The target is a DNA primase/nucleoside triphosphatase C-terminal domain-containing protein from Chloroflexota.

Target sequence: MSTIEERRFSHALTRFLEQECVRGAQYSIADEQLFLRFRAFWKQASEGCEHPALLGQFRVGLAQRGFQAVPDGKKPLWIGLTLRGQKHKSQREKKSSSHIQQA

Starting minibinder sequence: SRILNQIMEVLGKDELTEYDGAVFYQLLAKLPNSIALRVLGKFEEEFEELVKMDPKSQEFKDRKRSFARRVERFLSEALQ

The predicted pose of the binder on its target:
Amino acid sequence: MSTIEERRFSHALTRFLEQECVRGAQYSIADEQLFLRFRAFWKQASEGCEHPALLGQFRVGLAQRGFQAVPDGKKPLWIGLTLRGQKHKSQREKKSSSHIQQA
Amino acid sequence: SRILNQIMEVLGKDELTEYDGAVFYQLLAKLPNSIALRVLGKFEEEFEELVKMDPKSQEFKDRKRSFARRVERFLSEALQ
Repeated sequence: MSTIEERRFSHALTRFLEQECVRGAQYSIADEQLFLRFRAFWKQASEGCEHPALLGQFRVGLAQRGFQAVPDGKKPLWIGLTLRGQKHKSQREKKSSSHIQQA
Repeated sequence: SRILNQIMEVLGKDELTEYDGAVFYQLLAKLPNSIALRVLGKFEEEFEELVKMDPKSQEFKDRKRSFARRVERFLSEALQ
């Protein structure tokens, strides 16, 4: 990976976290969900680029910025952030309603 | 190195889940950035193939052992 590509990825990830995410101790988000949103952001931000965002670079980039993943079964769950516009779906919906009622 | 040992511990597990993948990448993030990117460039595609394989198969066991040894050799040389 070239230095230019590295800078573009790092810049895009920083902008993604600023523009499309919100931080808070109560928040979490599935790795797959977050990465899919970042891929869409990257595609728009890098119009004309033939290289899609790689999952490994994404996860390393998040870890370098101090984010942590915890296990959710066999899948990673990022804690301390989520996507903007989903705040009413966050902690209250996860704990109180969805799983207990449906089994 | 301590980080290398932790990486080899992850790669030595009987199975590699998607969460194990996240742990592997988090450990890579503790290395110098140029080394982490070289590991990703060389090994990420094969690692993701392993995560999707049946951990009980002999093919998985053989390929994972070979993969782990190659990652160890690469990192040992890169961290000298």

All structures and binding effects described here are computed, not measured.

The first mutant combines E18Q and Y19V in the binder's second helix. Both original residues form backbone hydrogen bonds with target Lys74, while Glu18 rests against the target's Lys75 and Tyr19 lies across its Val70, Pro71, Lys75 and Pro76. Introducing the pair sharply lowers predicted affinity, so the starting design remains the template for further mutation. No reliable binding pose emerges. A short, branched valine may be unable to cover the surface that tyrosine does, though its effect cannot be separated from the loss of the glutamate's charge.

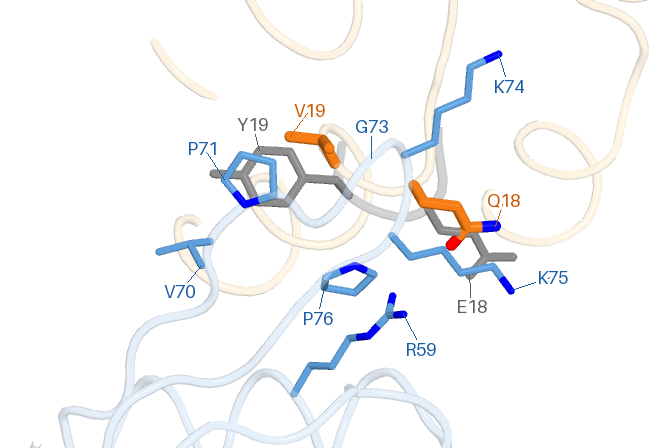
E18Q and Y19V are laid onto the template's pose near target Val70, Pro71, Lys74, Lys75 and Pro76, with old side chains gray, new ones orange and target residues blue. Throughout, dashed lines are the polar contacts of just the one model drawn; the text goes by what most predictions agree on, which may be fewer bonds.

Y25W and A29L enlarge two side chains farther along that helix, where Tyr25 contacts target Gly56, Arg59 and Val60, and Ala29 meets target Val60 and Ala63. According to the prediction, they make the binder much worse at holding the target, and neither is kept. The complex can no longer be modelled with confidence. Crowding around target Val60 is plausible, and either mutation could cause it.

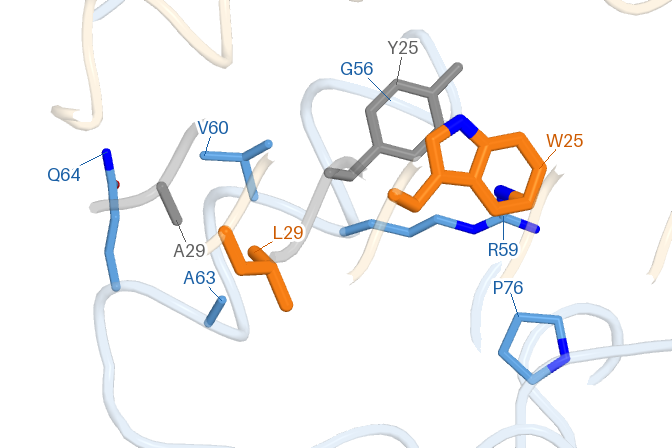
Y25W and A29L are shown with target Gly56, Arg59, Val60 and Ala63.

The next mutant pairs K30R in the second helix with E44S in the third. Binder Lys30 has no lasting target contact, while Glu44 hydrogen-bonds to the backbone of target Gly56. Predicted binding moves upward, and this mutant becomes the template. Arg30 also stays clear of the target, Ser44 grazes target Pro52 and Ala53, and binder Glu45 now settles against that proline. A shorter residue at 44 may let the helix sit more comfortably, but neither mutation is tested alone.

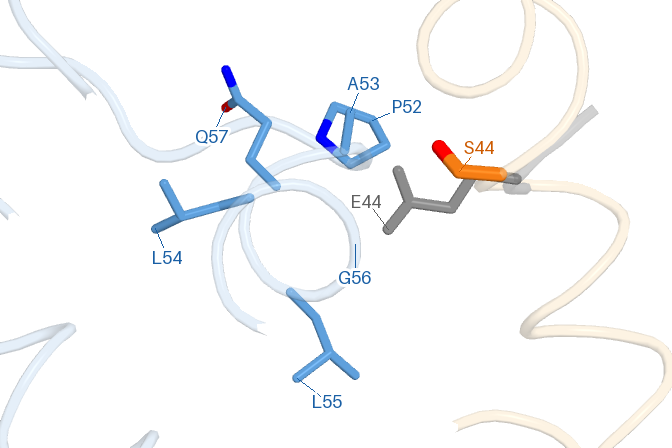
E44S is shown beside the target stretch from Pro52 to Gln57.

I3V trims an isoleucine in the binder's first helix that makes no consistent contact with the target. Introducing it leaves predicted affinity about the same, and the template keeps Ile3. Valine is no more engaged than isoleucine, as expected for a conservative change away from the interface.

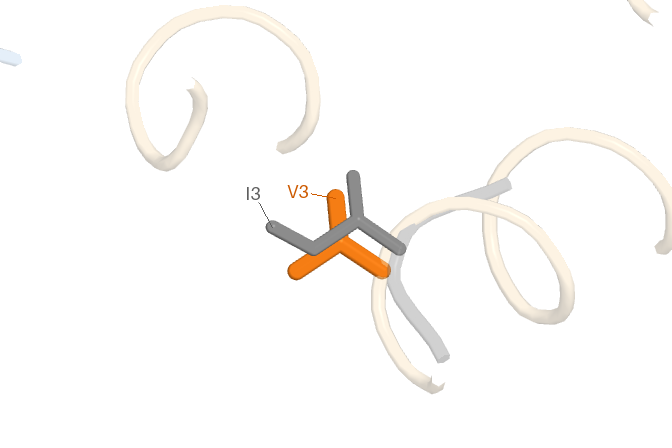
I3V is shown with no target residue near enough to draw.

G21Q adds a side chain in the second helix, where binder Gly21 only brushes target Arg59. The prediction makes the binder no better or worse at holding the target, so glycine stays. Gln21 does form a hydrogen bond to Arg59. Its value may be offset by the cost of immobilizing a flexible side chain and taking it out of water.

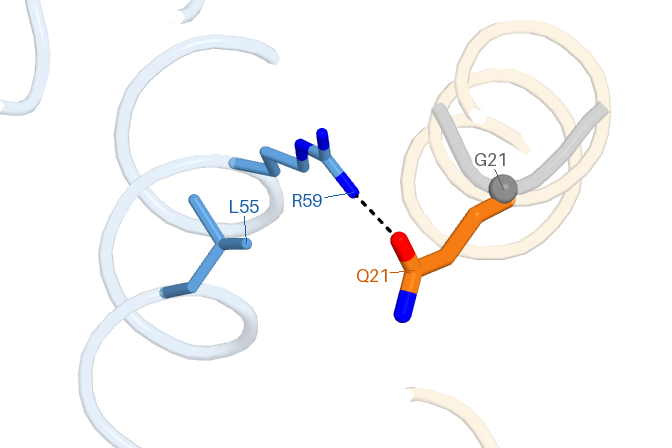
G21Q is shown with target Leu55 and Arg59.

A29W puts an indole ring where the methyl group of binder Ala29 meets target Val60 and Ala63. Computed binding falls steeply, and the mutation is dropped. The mutant has no dependable bound arrangement. The likely reason is that the helix runs too close to the target here to admit a large side chain, which would also fit the earlier mutant containing A29L.

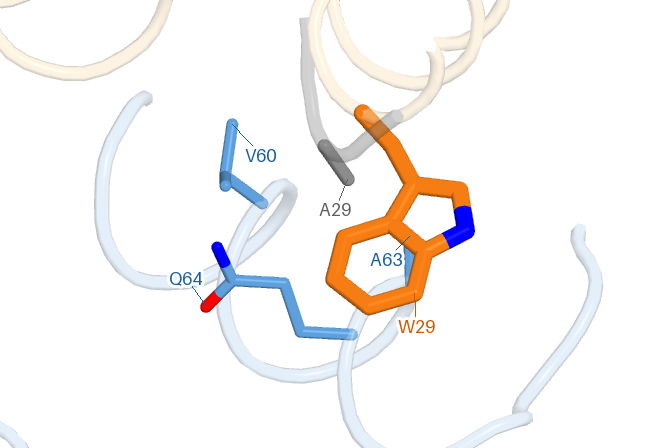
A29W is shown with target Val60, Ala63 and Gln64.

Y25L replaces binder Tyr25, which lies against target Gly56, Arg59 and Val60, with a smaller aliphatic residue. Introducing it greatly lowers predicted affinity, and the template is unchanged. Leu25 retains only the contact with Arg59. It seems to give up the ring's wider packing while offering nothing polar to the charged arginine.

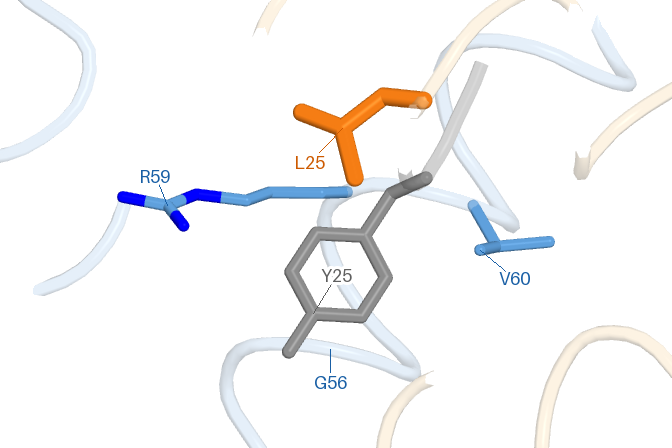
Y25L is shown with target Gly56, Arg59 and Val60.

N33I and S44R both alter the third helix, where Asn33 hydrogen-bonds to target Gln64 and Ser44 lightly touches target Pro52 and Ala53. According to the prediction, the pair leaves the binder far less able to hold the target, and both are set aside. The binder's placement becomes uncertain. Isoleucine cannot make the side-chain hydrogen bond, and arginine may be too long for its site, but the responsibility cannot be divided between them.

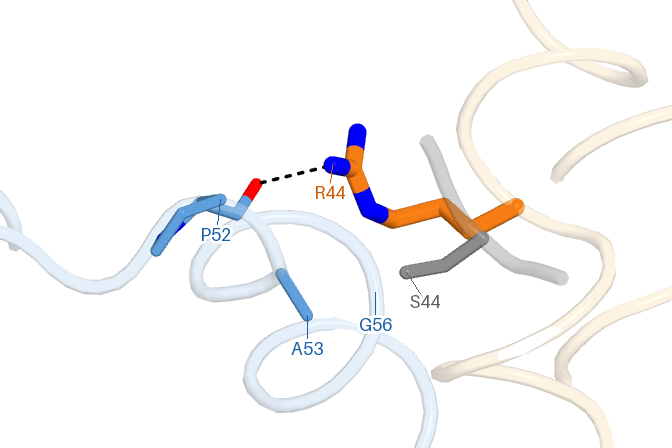
S44R is shown with target Pro52, Ala53 and Gly56.

E48V changes a third-helix glutamate that skims target Leu55. The direction for predicted binding is downward, so Glu48 stays. Val48 makes no persistent target contact, although binder Ser44 now packs against target Ala53. These small shifts do not clearly explain the loss.

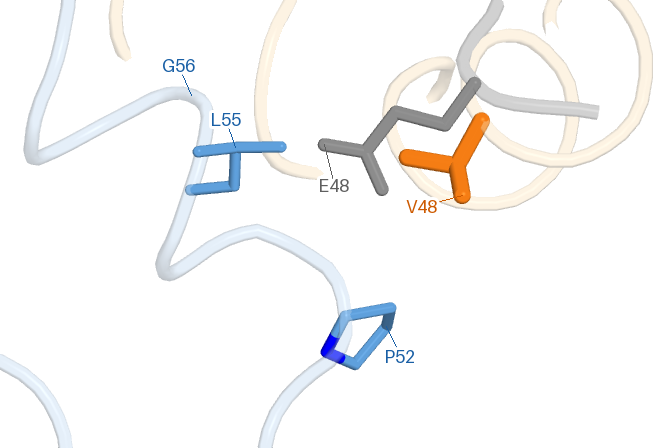
E48V is shown with target Pro52, Leu55 and Gly56.

A29Y places a tyrosine where binder Ala29 faces target Val60 and Ala63. Introducing it cuts predicted affinity severely, and alanine is retained. As with tryptophan, no convincing pose is found. A smaller ring with a polar hydroxyl does not rescue the position, which supports lack of room as the explanation.

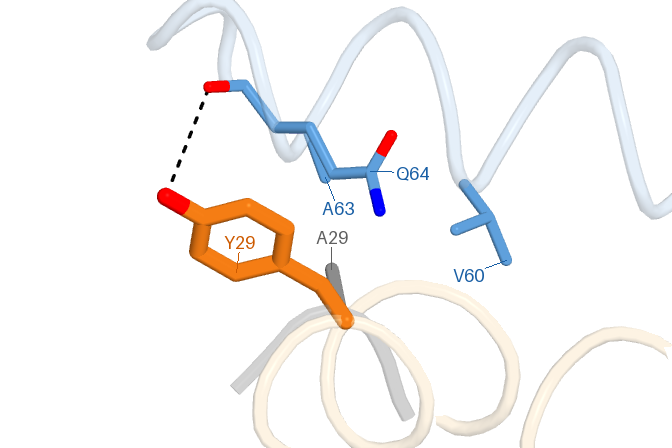
A29Y is shown with target Val60, Ala63 and Gln64.

Another mutant combines A22E with E48A. Binder Ala22, in the second helix, sits against target Pro76, and Glu48 has its glancing contact with target Leu55. The modelled binder is much worse at holding the target, and neither mutation is carried forward. Glu22 reaches target Ala69, Pro76 and Trp78 but also comes close to target Asp31. Binder Gln26 loses its hydrogen bond to the backbone of target Ala69, and Ala48 has no stable contact. Repulsion between the two acids and the lost bond plausibly outweigh the added packing. Removing Glu48 may contribute too, given the result for E48V.

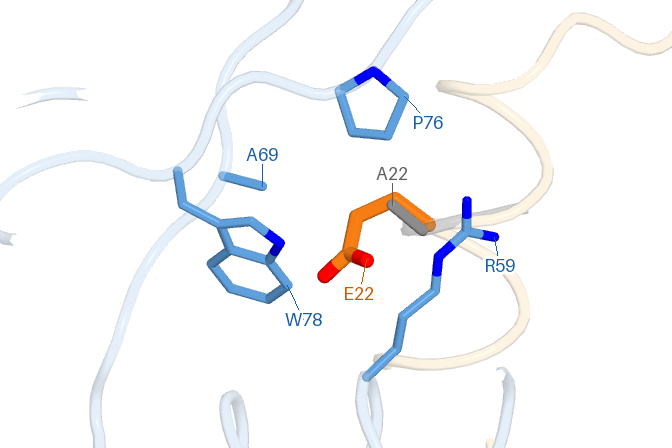
A22E is shown with target Arg59, Ala69, Pro76 and Trp78.

T17W lies in the loop before the second helix, where binder Thr17 leans on target Lys74. Predicted binding drops a long way, and the template keeps threonine. The mutant cannot be positioned reliably on the target. A bulky ring here may disturb the neighboring backbone hydrogen bonds from binder Glu18 and Tyr19 to that lysine.

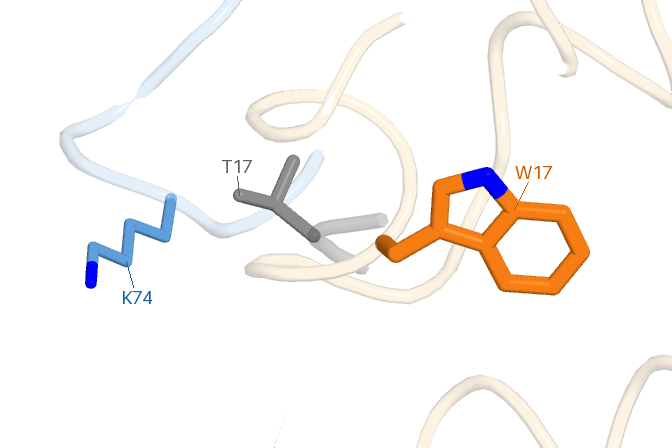
T17W is laid onto the template's pose beside target Lys74.

Y25D puts a short acidic side chain in place of the binder tyrosine that covers target Gly56, Arg59 and Val60. Introducing it greatly raises predicted affinity, and this mutant becomes the template. Asp25 both packs against Arg59 and forms a salt bridge with it. Nearby contacts adjust: binder Ala22 gains target Arg59 and binder Leu37 gains target Gln57, while binder Leu40 leaves target Val60. Aspartate is close to leucine in shape, so their opposite outcomes suggest that polarity matters here as well as size.

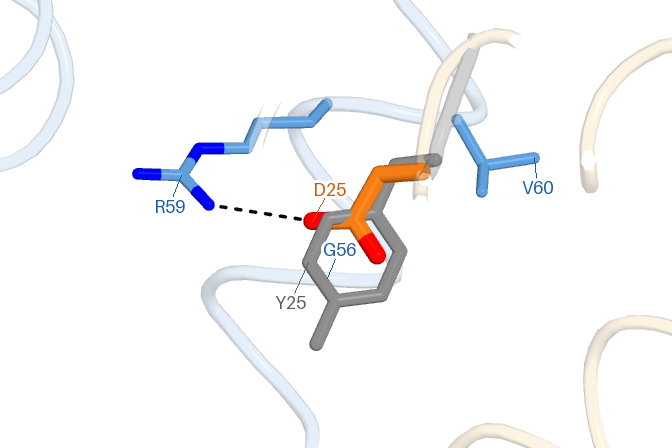
Y25D is shown with target Gly56, Arg59 and Val60.

N33R replaces binder Asn33, which in this template hydrogen-bonds to target Glu6 and Gln64. According to the prediction, the binder holds the target about as well as before, and asparagine stays. Arg33 lies against Glu6 and forms a salt bridge with it, but the bond to Gln64 is gone. This looks like an even trade of polar interactions.

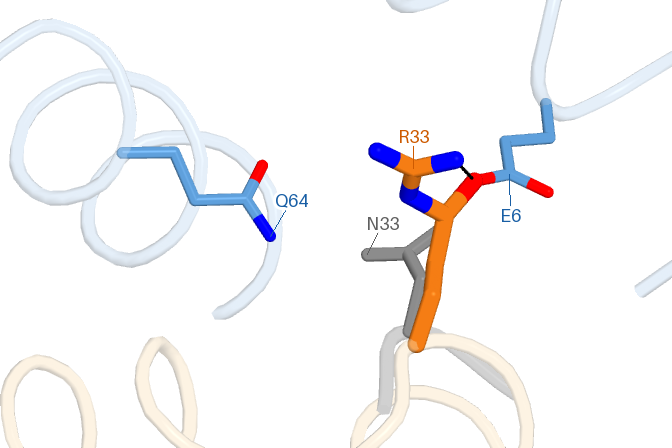
N33R is shown with target Glu6 and Gln64.

D25S removes the charge from binder Asp25, the salt-bridge partner of target Arg59. Predicted binding shows no clear movement, so the template keeps aspartate. Ser25 hydrogen-bonds to the backbone of target Gly56 and touches Arg59 and Val60, while binder Ala22 loses its contact with Arg59. The salt bridge therefore appears replaceable. What aspartate and serine share is a small side chain that finds a polar partner.

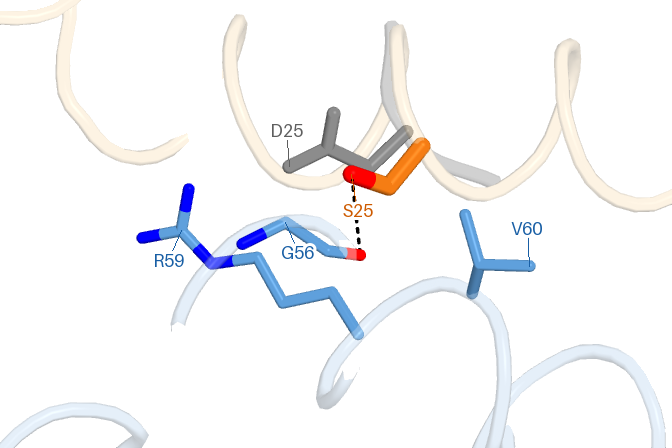
D25S is shown with target Gly56, Arg59 and Val60.

Y19M substitutes a flexible chain for binder Tyr19, which spans target Val70, Pro71, Lys75 and Pro76 and bonds through its backbone to Lys74. Introducing it keeps predicted affinity roughly level, and tyrosine remains. Met19 preserves all those interactions and adds packing against target Ala69 and Lys74. The site seems to need reach and nonpolar surface more than an aromatic ring, consistent with the mutant that carried the shorter valine.

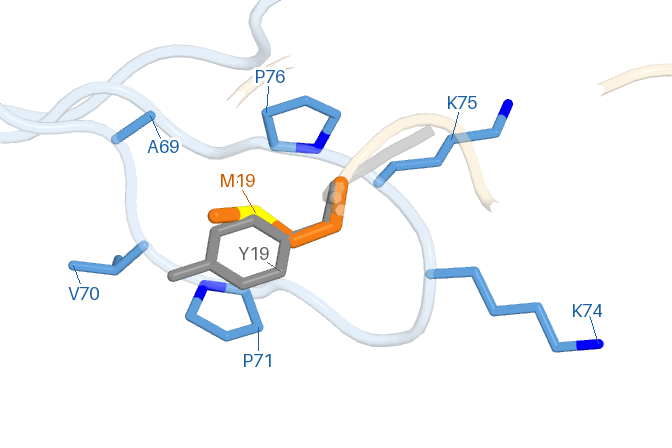
Y19M is shown with target Ala69, Val70, Pro71, Lys74, Lys75 and Pro76.

The best design overall carries Y25D, K30R and E44S. It is predicted to bind far better than the starting design, and its interface is modelled with confidence.

Final sequence: SRILNQIMEVLGKDELTEYDGAVFDQLLARLPNSIALRVLGKFSEEFEELVKMDPKSQEFKDRKRSFARRVERFLSEALQ

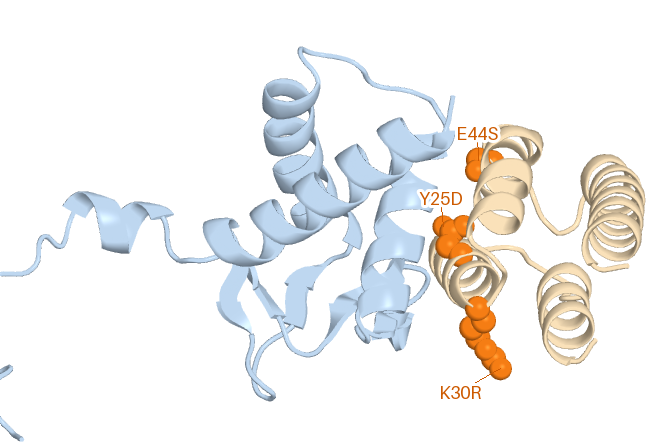
The whole final complex is shown with the target pale blue, the binder pale orange and the side chains that differ from the start as orange spheres.

The predictions favor a binder that engages the target from Val70 to Pro76 and fits closely against the helix bearing Gly56, Arg59 and Val60. In the first region, target Lys74 is held by a salt bridge from binder Glu15, packing from Thr17 and backbone hydrogen bonds from positions 18 and 19, with tyrosine or methionine at 19 covering the adjacent surface. Along the binder's second helix, they favor alanine at 22 and 29, a small polar residue such as aspartate or serine at 25, and Gln26 bonded to the backbone of target Ala69.

In the third helix, asparagine or arginine at 33 gives target Glu6 a polar partner, and Leu37 and Leu40 supply packing around target Gln57, although neither leucine is varied. Ser44 is favored in company with Arg30, and Glu48 is worth keeping. The predictions argue against bulky rings at 17 or 29 and leucine at 25. Less certainly, because they come in pairs, they also disfavor valine at 19, an acid at 22 near target Asp31, tryptophan at 25, and isoleucine at 33 with arginine at 44. Extra contacts alone, as with Gln21 and Met19, do not ensure better predicted binding.